MSAEETDFSEFDRAYQGLLAKVWGDDAALAALLADPKQFAVEAGLPVDPAATVTVDRSQPEELLTRTEILQAFHGTPGTHVLRVPEHAPIDLSELTDEDLELIAAGINVNINLYQAK goes here as the target, an NHLP leader peptide domain-containing protein from Actinoplanes: its helices carry most of the contact surface, and a strand near its C-terminal end supplies the rest.

The starting binder, and the first baseline, was an 81-residue minibinder: HNSHFPLNFDKEKKMSPDEYFYAGLTFLQIMRKYMKRKLEEGKESPEEIMAAVESAARNYFPDELADMLIDINKDLFKELQ

Folding the sequences together gives this model.
Amino acid sequence: MSAEETDFSEFDRAYQGLLAKVWGDDAALAALLADPKQFAVEAGLPVDPAATVTVDRSQPEELLTRTEILQAFHGTPGTHVLRVPEHAPIDLSELTDEDLELIAAGINVNINLYQAK
Amino acid sequence: HNSHFPLNFDKEKKMSPDEYFYAGLTFLQIMRKYMKRKLEEGKESPEEIMAAVESAARNYFPDELADMLIDINKDLFKELQ
């Protein structure tokens, strides 16, 4: 395993968990915004103890790439910028309760992944 | 216009790293909604609910990614209870 792949897996796990938590829970989002550094550390992000953490809520026109996310987080000495767009890149309101049951049952349904164009 | 379109969970379809990242994130959001609804209904035990989530992850994703997604969902599920 390369060092980049190992580092990315740890970050990926923590970042996905953070997004999943805050994009579905107003209280969790409020906690993130109130103390981003503590929230990021508790989520398992590799925060430099001496750095600050800021949250960038801007909504990009196209999906952020992993490279863009990592560059924001690691690219500025002394500061981690955590990209957390205001809205998730999918619209869950179009999923019915039947869709949820089928997905959880592991049934291969006609649900397409978001693709940036 | 390009902000969303139907999800495609197909384990056999090769995806780019970014596509796997967003498929995983989408799965996490869908499963959190599923877990909340099942807890509110009260018809299944927590163990039964989480077993369904684990099975779905294994069905849709390669084992390494499925392991990661299951681990995240377990943490989210604890907070929902």

It sat with a short N-terminal strand beside the target's strand, where Leu7 and Asn8 paired through their backbones with the target's Ile111. The long first helix crossed the target's helices: its Leu25 and Leu28 lay among the target's Leu19, Ala20 and Trp23, and its Arg37 and Lys38 met Asp97 and Glu101. The second helix touched the target near Ala104 and Gly106, and the third set acidic residues opposite Arg13 and Lys21. No binding was ever measured; the poses and effects described here all came from a structure prediction model.

## Variant 1: Leu28Glu, Lys38Arg, Leu76Phe

The mutations were Leu28Glu, Lys38Arg and Leu76Phe. In the baseline, Leu28 rested on the target's Gln16 and Ala20, Lys38 formed a salt bridge with Glu101, and Leu76 covered Lys21. Applied to this binder, the three were predicted to yield a much looser binder of the target, so the baseline stood. Glu28 only grazed Gln16 and Ala20, Phe76 lost its contact, and Arg38 kept the salt bridge. A likely factor was the charge placed at a greasy contact, though the mutations were not separated.

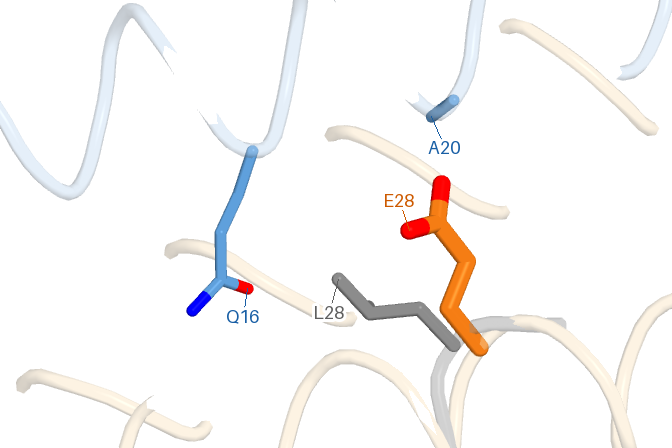
Leu28Glu beside the target's Gln16 and Ala20, with the old side chain gray, the new one orange and the target blue. The close-ups each come from a single predicted structure, whose polar contacts are dashed; the discussion ignores those that don't recur across predictions.

## Variant 2: Asn2Leu, Phe5Leu, Pro17Glu

This variant carried Asn2Leu, Phe5Leu and Pro17Glu. Asn2 had touched nothing steadily, Phe5 lay on the target's Leu113, and Pro17 lay on Arg66. In this variant, recognition of the target was predicted to be better, and all three mutations were carried forward. Leu2 now rested on Leu63 and Glu17 formed a salt bridge with Arg66, while Leu5 made less of Leu113 than Phe5 had. The new opposite-charge pair probably contributed, but the gain belonged to the set.

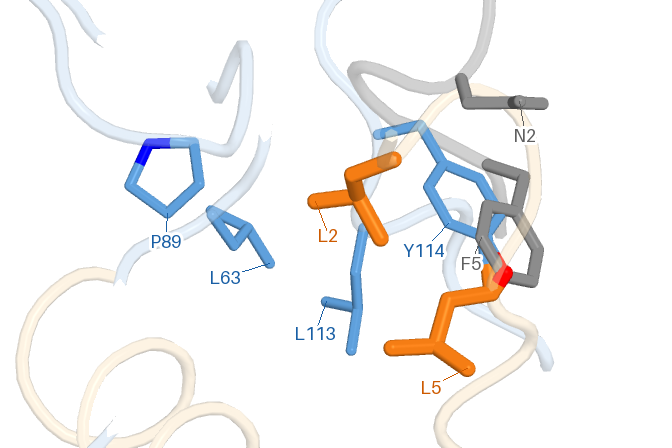
Phe5Leu and Asn2Leu near the target's Leu63, Pro89, Leu113 and Tyr114, with the old binder laid onto the new pose.

## Variant 3: Leu25His, Asp71Ser, Glu79Gln

The mutations were Leu25His, Asp71Ser and Glu79Gln. Leu25 sat among the target's Leu19, Ala20 and Trp23, Asp71 was loosely placed near Arg13, and Glu79 held Lys21 in a salt bridge. Together they presumably made the binder inferior to the baseline, which was kept. His25 still met Leu19 and Trp23 but no longer Ala20. Ser71 gained a hydrogen bond to Arg13, and Gln79 stayed against Lys21 without the salt bridge. Lost greasy contact and lost charge pairing were both plausible causes.

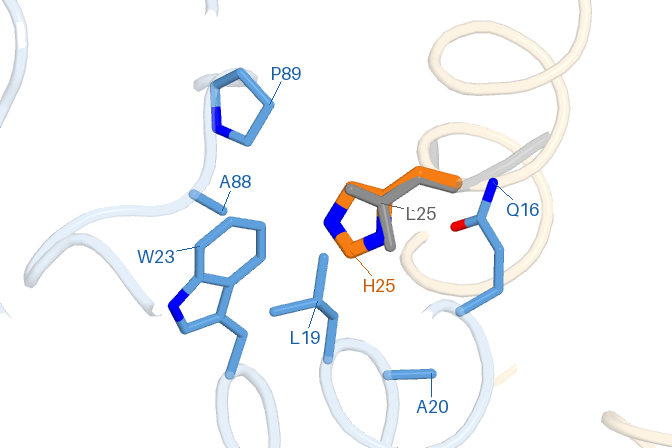
Leu25His near the target's Gln16, Leu19, Ala20, Trp23, Ala88 and Pro89.

## Variant 4: Pro6Asn, Gln29Leu, Glu64Lys

Let's talk about Pro6Asn, Gln29Leu and Glu64Lys. Pro6 had no steady contact, Gln29 merely skimmed Trp23, Ala88, Ile90 and Leu92 of the target, and Glu64 hydrogen-bonded to Thr6. The set was predicted to help binding, and all three mutations joined the baseline. Leu29 settled against Ala20, Trp23 and Leu92, whereas Asn6 and Lys64 made only light contacts. A greasy side chain among greasy neighbors was the clearest change, though not a proven cause.

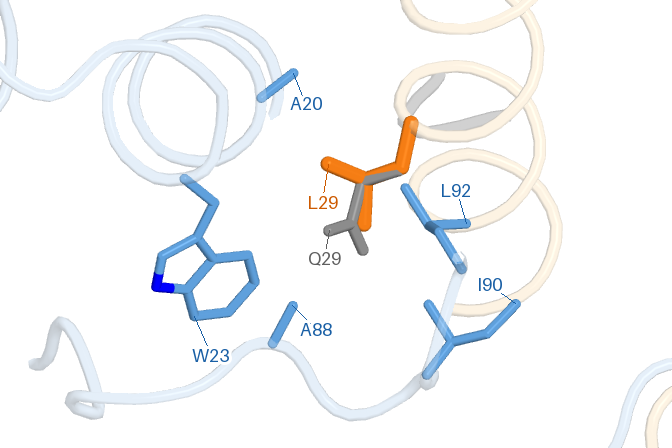
Gln29Leu near the target's Ala20, Trp23, Ala88, Ile90 and Leu92.

## Variant 5: Leu7Ile, Asn8Lys, Asp10Asn

The mutations were Leu7Ile, Asn8Lys and Asp10Asn. Leu7 paired with the target's Ile111 through its backbone and lay on Leu113, Asn8 hydrogen-bonded to Asn110, and Asp10 came near Asn108. The binder bearing them was predicted to stick to the target about as well as the baseline, and none was carried forward. Ile7 kept both of its contacts; Lys8 lost the hydrogen bond and only brushed Asn108, Val109 and Asn110; Asn10 stayed loosely placed. Isoleucine is close to leucine in size and greasiness, which fits the small effect.

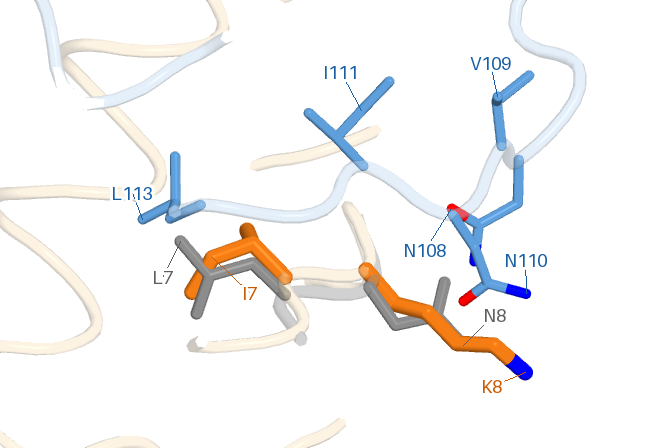
Leu7Ile and Asn8Lys beside the target's Asn108, Val109, Asn110, Ile111 and Leu113.

## Variant 6: Asn8Met, Tyr22Asn, Tyr34His

This variant carried Asn8Met, Tyr22Asn and Tyr34His. Asn8 hydrogen-bonded to the target's Asn110. Tyr22 covered Leu63, Leu64, Pro89 and Leu113 and hydrogen-bonded to the backbone of Leu64, while Tyr34 lay on Leu100 and Ala104. With these mutations, the binder's predicted hold on the target was essentially unchanged, and the baseline stayed. Met8 moved onto Asn108. Asn22 kept the hydrogen bond but touched only Leu63, and His34 kept its neighbors and added Glu101. The kept hydrogen bond may have offset some of the lost aromatic contact.

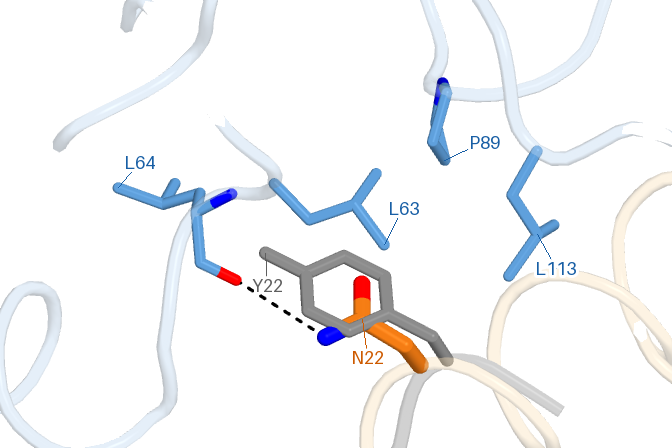
Tyr22Asn near the target's Leu63, Leu64, Pro89 and Leu113.

## Variant 7: Phe9Leu, Glu17Gly, Tyr20Asn

The mutations were Phe9Leu, Glu17Gly and Tyr20Asn. Phe9 lay on the target's Ile111, Glu17 held Arg66 in a salt bridge, and Tyr20 covered Thr6 and Phe8. Applied to this binder, they were predicted to yield a looser binder, and the baseline stayed. Leu9 only skimmed Asn108, Gly17 had no side chain with which to hold Arg66, and Asn20 left Thr6 and Phe8 for a faint touch on Gln16. The loss of two aromatic contacts and a charge pair probably told together.

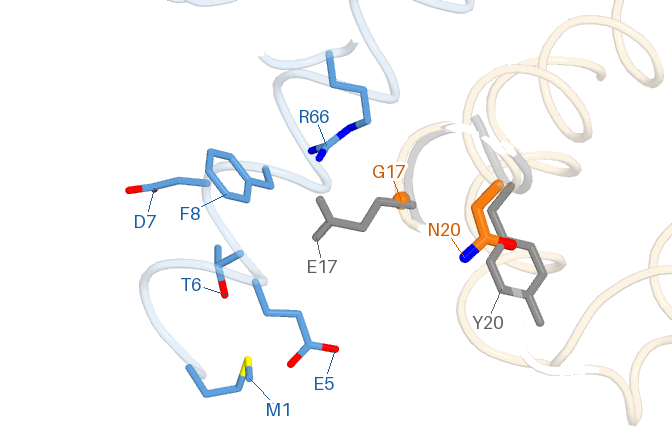
Tyr20Asn and Glu17Gly near the target's Met1, Glu5, Thr6, Asp7, Phe8 and Arg66.

## Variant 8: Asn8Ser, Asp10Asn, Lys13Val

This variant carried Asn8Ser, Asp10Asn and Lys13Val. Asn8 hydrogen-bonded to the target's Asn110, Asp10 came near Asn108, and Lys13 touched nothing. Recognition of the target was predicted to be better, and all three mutations were carried forward. Ser8 kept the hydrogen bond, Asn10 now rested on Asn108, and Val13 remained free of the target. Nearby, the unchanged Phe9 gained backbone pairing with Val109 and contact with Ile103. That firmer strand edge may explain the gain, but which mutation produced it was unclear.

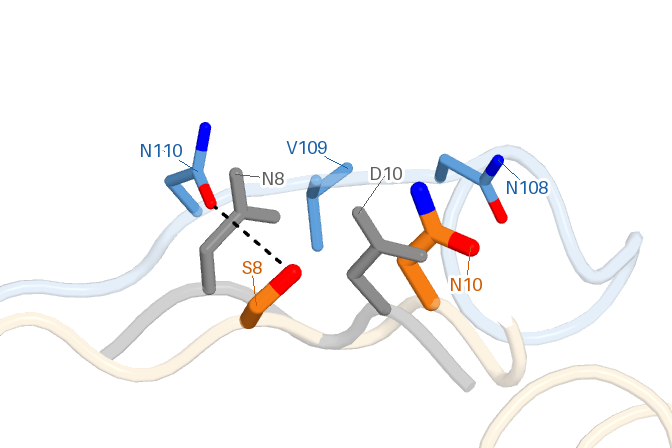
Asn8Ser and Asp10Asn beside the target's Asn108, Val109 and Asn110.

## Variant 9: Leu7Ala, Leu29Lys, Ala56Thr

The mutations were Leu7Ala, Leu29Lys and Ala56Thr. Leu7 lay on the target's Ile111 and Leu113 while pairing with Ile111 through its backbone, Leu29 sat on Ala20, Trp23 and Leu92, and Ala56 rested on Ala104. Together they presumably made the binder far inferior to the baseline, which was kept. Ala7 kept the pairing but only the Leu113 contact. Lys29 lost Ala20 and Trp23, and Thr56 added a hydrogen bond to the backbone of Ala104. Less greasy surface at positions 7 and 29 was the likeliest reason.

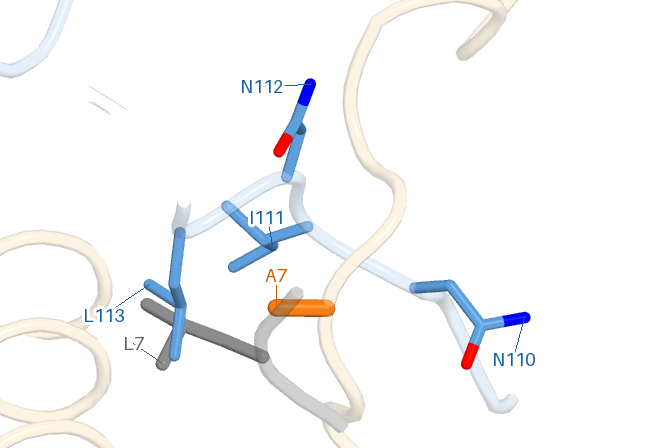
Leu7Ala beside the target's Asn110, Ile111, Asn112 and Leu113.

## Variant 10: Leu2Glu, Phe9Gln, Asp18Ser

Let's talk about Leu2Glu, Phe9Gln and Asp18Ser. Leu2 paired with the target's Leu63 and also lay on Thr65; Phe9 filled a space among Ile103, Val109 and Ile111; and Asp18 hydrogen-bonded to the backbone of Arg66. The set was predicted to hurt binding badly, and the baseline stayed. Glu2 moved to Asn112, Gln9 turned to Gly106 and Asn108, and Ser18 barely reached Thr65 and Arg66. Pairing with Leu113 passed from Leu5 to Ser3, so the strand had shifted. Polar replacements for two greasy residues probably contributed.

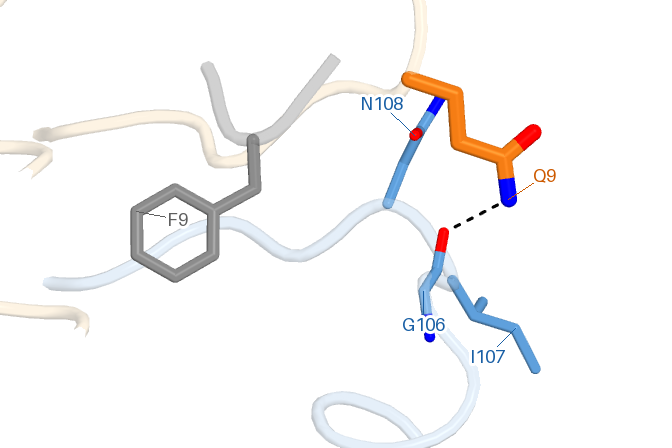
Phe9Gln near the target's Gly106, Ile107 and Asn108, with the old binder laid onto the new pose.

## Variant 11: Leu2Pro, Leu28Val, Met68Arg

The mutations were Leu2Pro, Leu28Val and Met68Arg. Leu2 paired with the target's Leu63 and covered Thr65, Leu28 lay on Gln16 and Ala20, and Met68 touched Phe8 and Arg13. The binder bearing them was predicted to stick to the target about as well as the baseline, and none was carried forward. Pro2 kept the backbone pairing, Val28 made only light contact with Ala20, and Arg68 swung to Ser9. Valine's greasy character may have softened the loss at position 28.

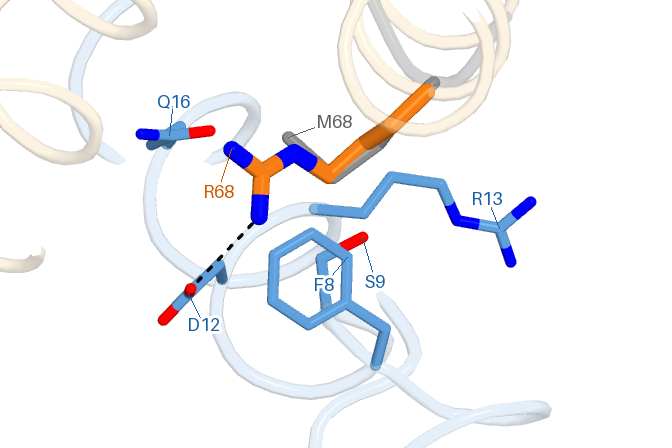
Met68Arg near the target's Phe8, Ser9, Asp12, Arg13 and Gln16.

## Variant 12: Tyr20Glu, Lys33Arg, Leu76Thr

This variant carried Tyr20Glu, Lys33Arg and Leu76Thr. Tyr20 lay on the target's Phe8, Lys33 hydrogen-bonded to the backbone of Leu92 and touched Leu100, and Leu76 covered Lys21. With these mutations, the binder's hold on the target was predicted to loosen, and the baseline stayed. Glu20 lost Phe8, Arg33 kept its hydrogen bond but traded Leu100 for Leu92, and Thr76 touched nothing steadily. Losing the aromatic contact with Phe8 was a plausible cause, as was the smaller side chain at position 76.

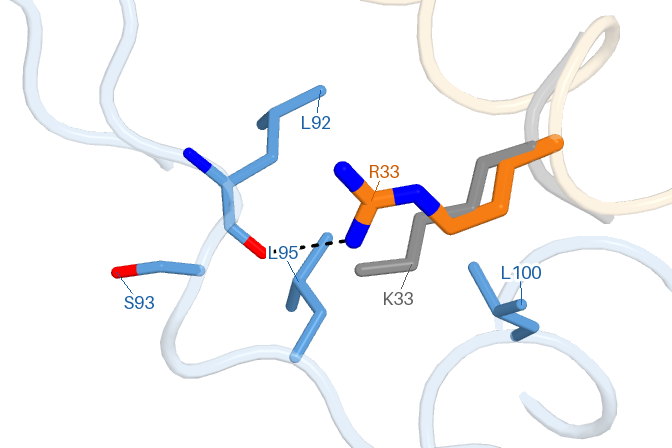
Lys33Arg near the target's Leu92, Ser93, Leu95 and Leu100.

## Variant 13: Leu5Phe, Tyr34Arg, Arg37Val

The mutations were Leu5Phe, Tyr34Arg and Arg37Val. Leu5 lay on the target's Leu63 and paired with Leu113, Tyr34 lay on Leu100 and Ala104, and Arg37 formed a salt bridge with Asp97. Applied to this binder, they were predicted to yield a looser binder, and the baseline stayed. Phe5 kept its contacts and added side-chain contact with Leu113, and Arg34 gained a salt bridge with Glu101. Val37, having no charge, could not hold Asp97, which was the plainest loss.

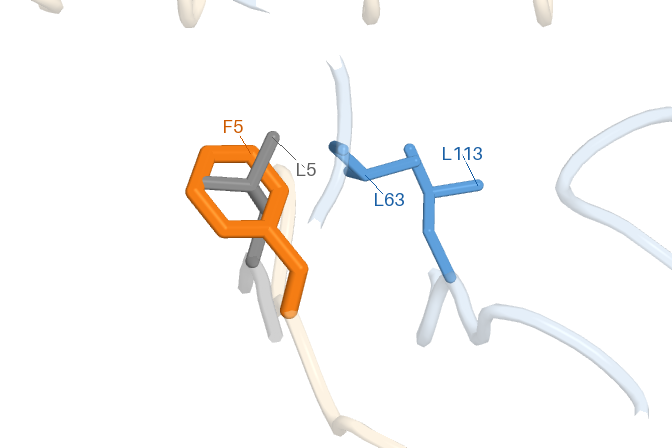
Leu5Phe near the target's Leu63 and Leu113.

## Variant 14: Asn6Ser, Ala56Val, Leu65Phe

This variant carried Asn6Ser, Ala56Val and Leu65Phe. Asn6 hydrogen-bonded to the target's Asn112, Ala56 rested on Ala104, and Leu65 lay on Phe8. Recognition of the target was predicted to be poorer, and the baseline stayed. Ser6 kept its hydrogen bond and Val56 its contact, but Phe65 left Phe8 and only brushed Gln16. Met31 also lost Ile103 and Ala104. The larger side chains at positions 56 and 65 may have fitted less well.

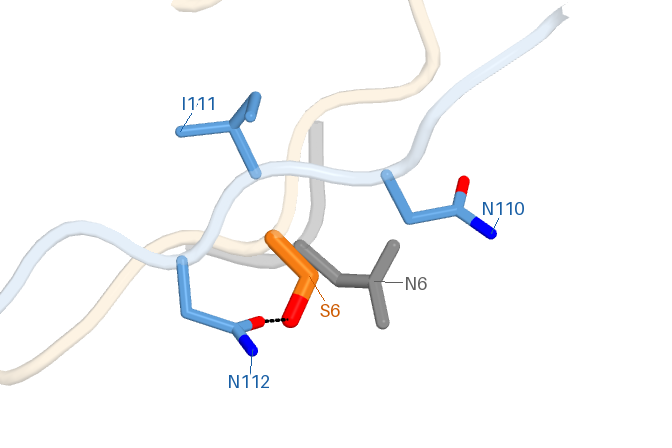
Asn6Ser beside the target's Asn110, Ile111 and Asn112.

## Variant 15: Glu17Ala, Arg32Glu, Leu69Lys

The mutations were Glu17Ala, Arg32Glu and Leu69Lys. Glu17 formed a salt bridge with the target's Arg66, Arg32 hydrogen-bonded to the backbone of Gly24, and Leu69 came near Gln16. Together they presumably made the binder inferior to the baseline, which was kept. Ala17 lost the salt bridge and Glu32 the hydrogen bond, while Lys69 gained one to Gln16. The single new polar contact probably did not repay the two that were lost.

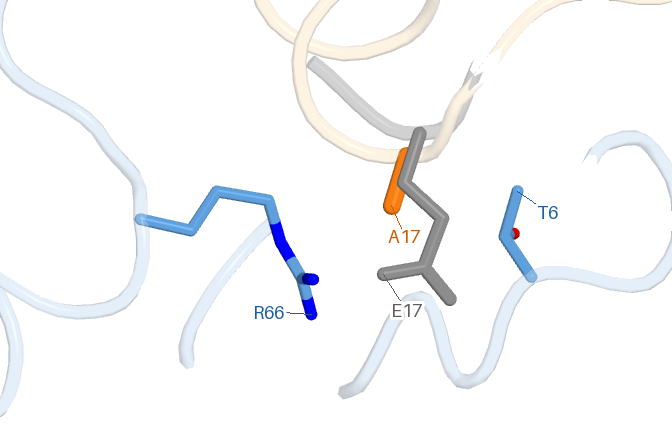
Glu17Ala near the target's Thr6 and Arg66.

## Variant 16: Leu7Ile, Leu65Asp, Glu79Asp

Let's talk about Leu7Ile, Leu65Asp and Glu79Asp. Leu7 paired with the target's Ile111 and lay on Leu113, Leu65 covered Phe8, and Glu79 held Lys21 in a salt bridge. The set was predicted to hurt binding, and the baseline stayed. Ile7 kept its pairing and Asp79 its salt bridge, but Asp65 sat close to the target's Asp7 and Asp79 close to Asp25. Repulsion between like charges was the likely problem, since Leu7Ile had also appeared in a variant that held level.

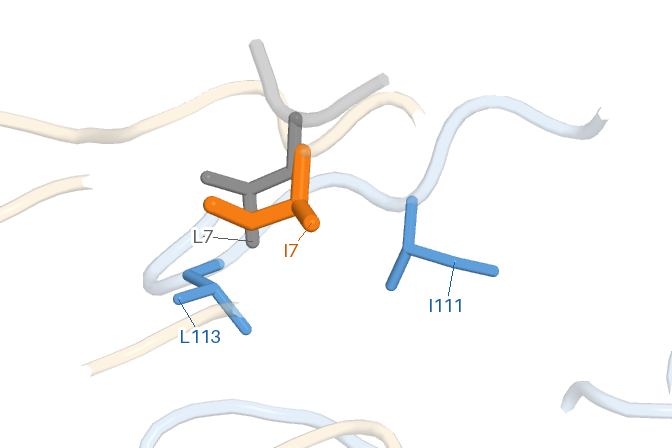
Leu7Ile beside the target's Ile111 and Leu113.

## Variant 17: His1Ser, Leu5Phe, Asn6Ser

The mutations were His1Ser, Leu5Phe and Asn6Ser. His1 came near the target's Glu62, Leu5 lay on Leu63 and paired with Leu113, and Asn6 hydrogen-bonded to Asn112. The binder bearing them was predicted to stick to the target about as well as the baseline, and none was carried forward. Ser1 touched nothing, Phe5 added side-chain contact with Leu113, and Ser6 kept its hydrogen bond. Because Leu5Phe and Asn6Ser were tolerated here, their partners were the likelier culprits in the two earlier, weaker variants that carried them.

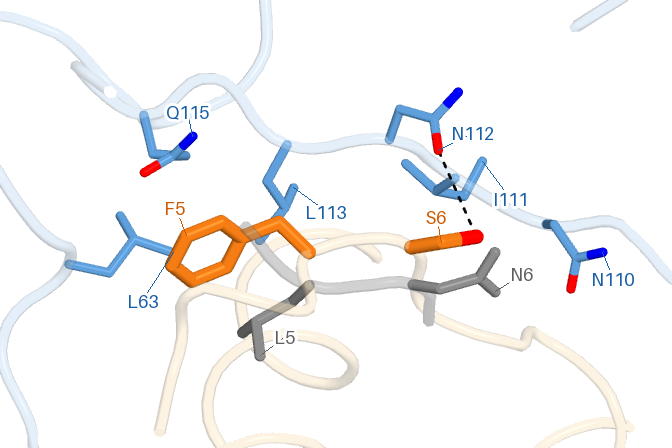
Leu5Phe and Asn6Ser near the target's Leu63, Asn110, Ile111, Asn112, Leu113 and Gln115.

## Variant 18: Ser3Val, Asn6Trp, Asn59Leu

This variant carried Ser3Val, Asn6Trp and Asn59Leu. Ser3 lay on the target's Glu62, Asn6 hydrogen-bonded to Asn112, and Asn59 came near Ala105 and Gly106. With these mutations, the binder's hold on the target was predicted to loosen, and the baseline stayed. Val3 paired with Gln115 through its backbone, Trp6 lay across Asn110 and Asn112, and Leu59 gained nothing. Ser8 lost its hydrogen bond to Asn110 and Phe9 its pairing with Val109. The bulk of tryptophan may have disturbed the strand.

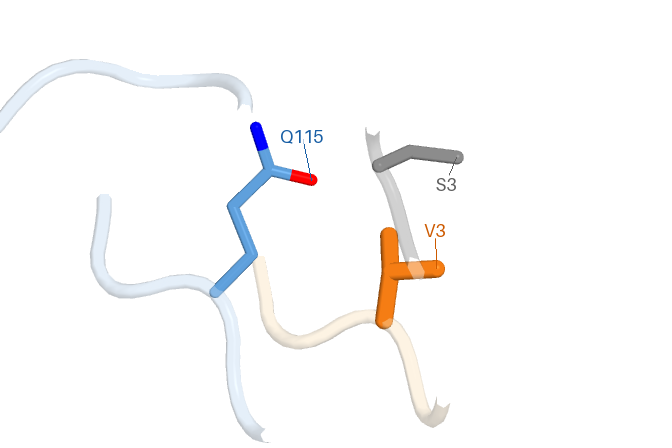
Ser3Val near the target's Gln115, with the old binder laid onto the new pose.

## The design that stood

The best design overall was the one from variant 8, which combined Asn2Leu, Phe5Leu, Pro6Asn, Asn8Ser, Asp10Asn, Lys13Val, Pro17Glu, Gln29Leu and Glu64Lys. It was predicted to bind far better than the starting binder. Its sequence was: HLSHLNLSFNKEVKMSEDEYFYAGLTFLLIMRKYMKRKLEEGKESPEEIMAAVESAARNYFPDKLADMLIDINKDLFKELQ

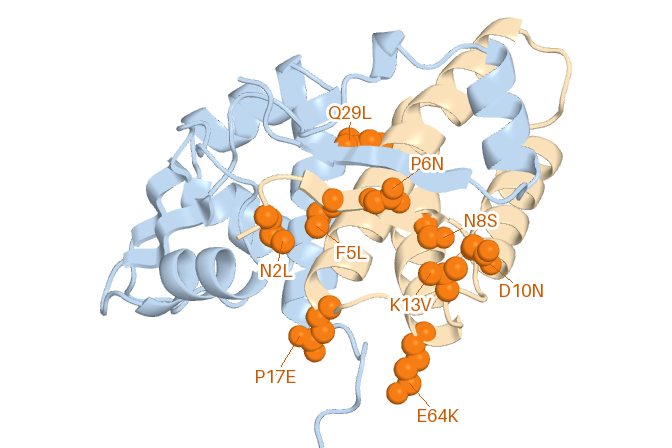
The whole final complex, with the target pale blue, the binder pale orange and the side chains that differ from the start shown as orange spheres.

## What this target wants from a binder

The predictions favor a binder strand that pairs with the target's Val109 to Leu113. Position 7 wants a greasy side chain of good size: leucine served, isoleucine was tolerated once, and alanine appeared only in a much weaker set. Position 9 favors phenylalanine, since leucine and glutamine both came with losses. Position 5 accepted leucine or phenylalanine. Position 6 suited small polar residues better than tryptophan, and position 8 was forgiving.

On the first helix, positions 25, 28 and 29 face the target's Leu19, Ala20, Trp23 and Leu92 and favor greasy side chains; valine was tolerated at 28, while charge at 28 or 29 accompanied large losses. Tyrosine at 20 suits Phe8, and both polar replacements came with losses. Tyr22 seemed less critical.

Charge should be matched at the rim: acidic residues at 17 and 79 for Arg66 and Lys21, and basic ones at 37 and 38 for Asp97 and Glu101. Arg32 is worth keeping for its hydrogen bond to Gly24. Leucine suits positions 65 and 76, and alanine suits 56. What to avoid is acid beside the target's Asp7, polar residues in the greasy patches, and bulk in the strand. Most of these lessons come from mutations made together, so they are leanings rather than proofs.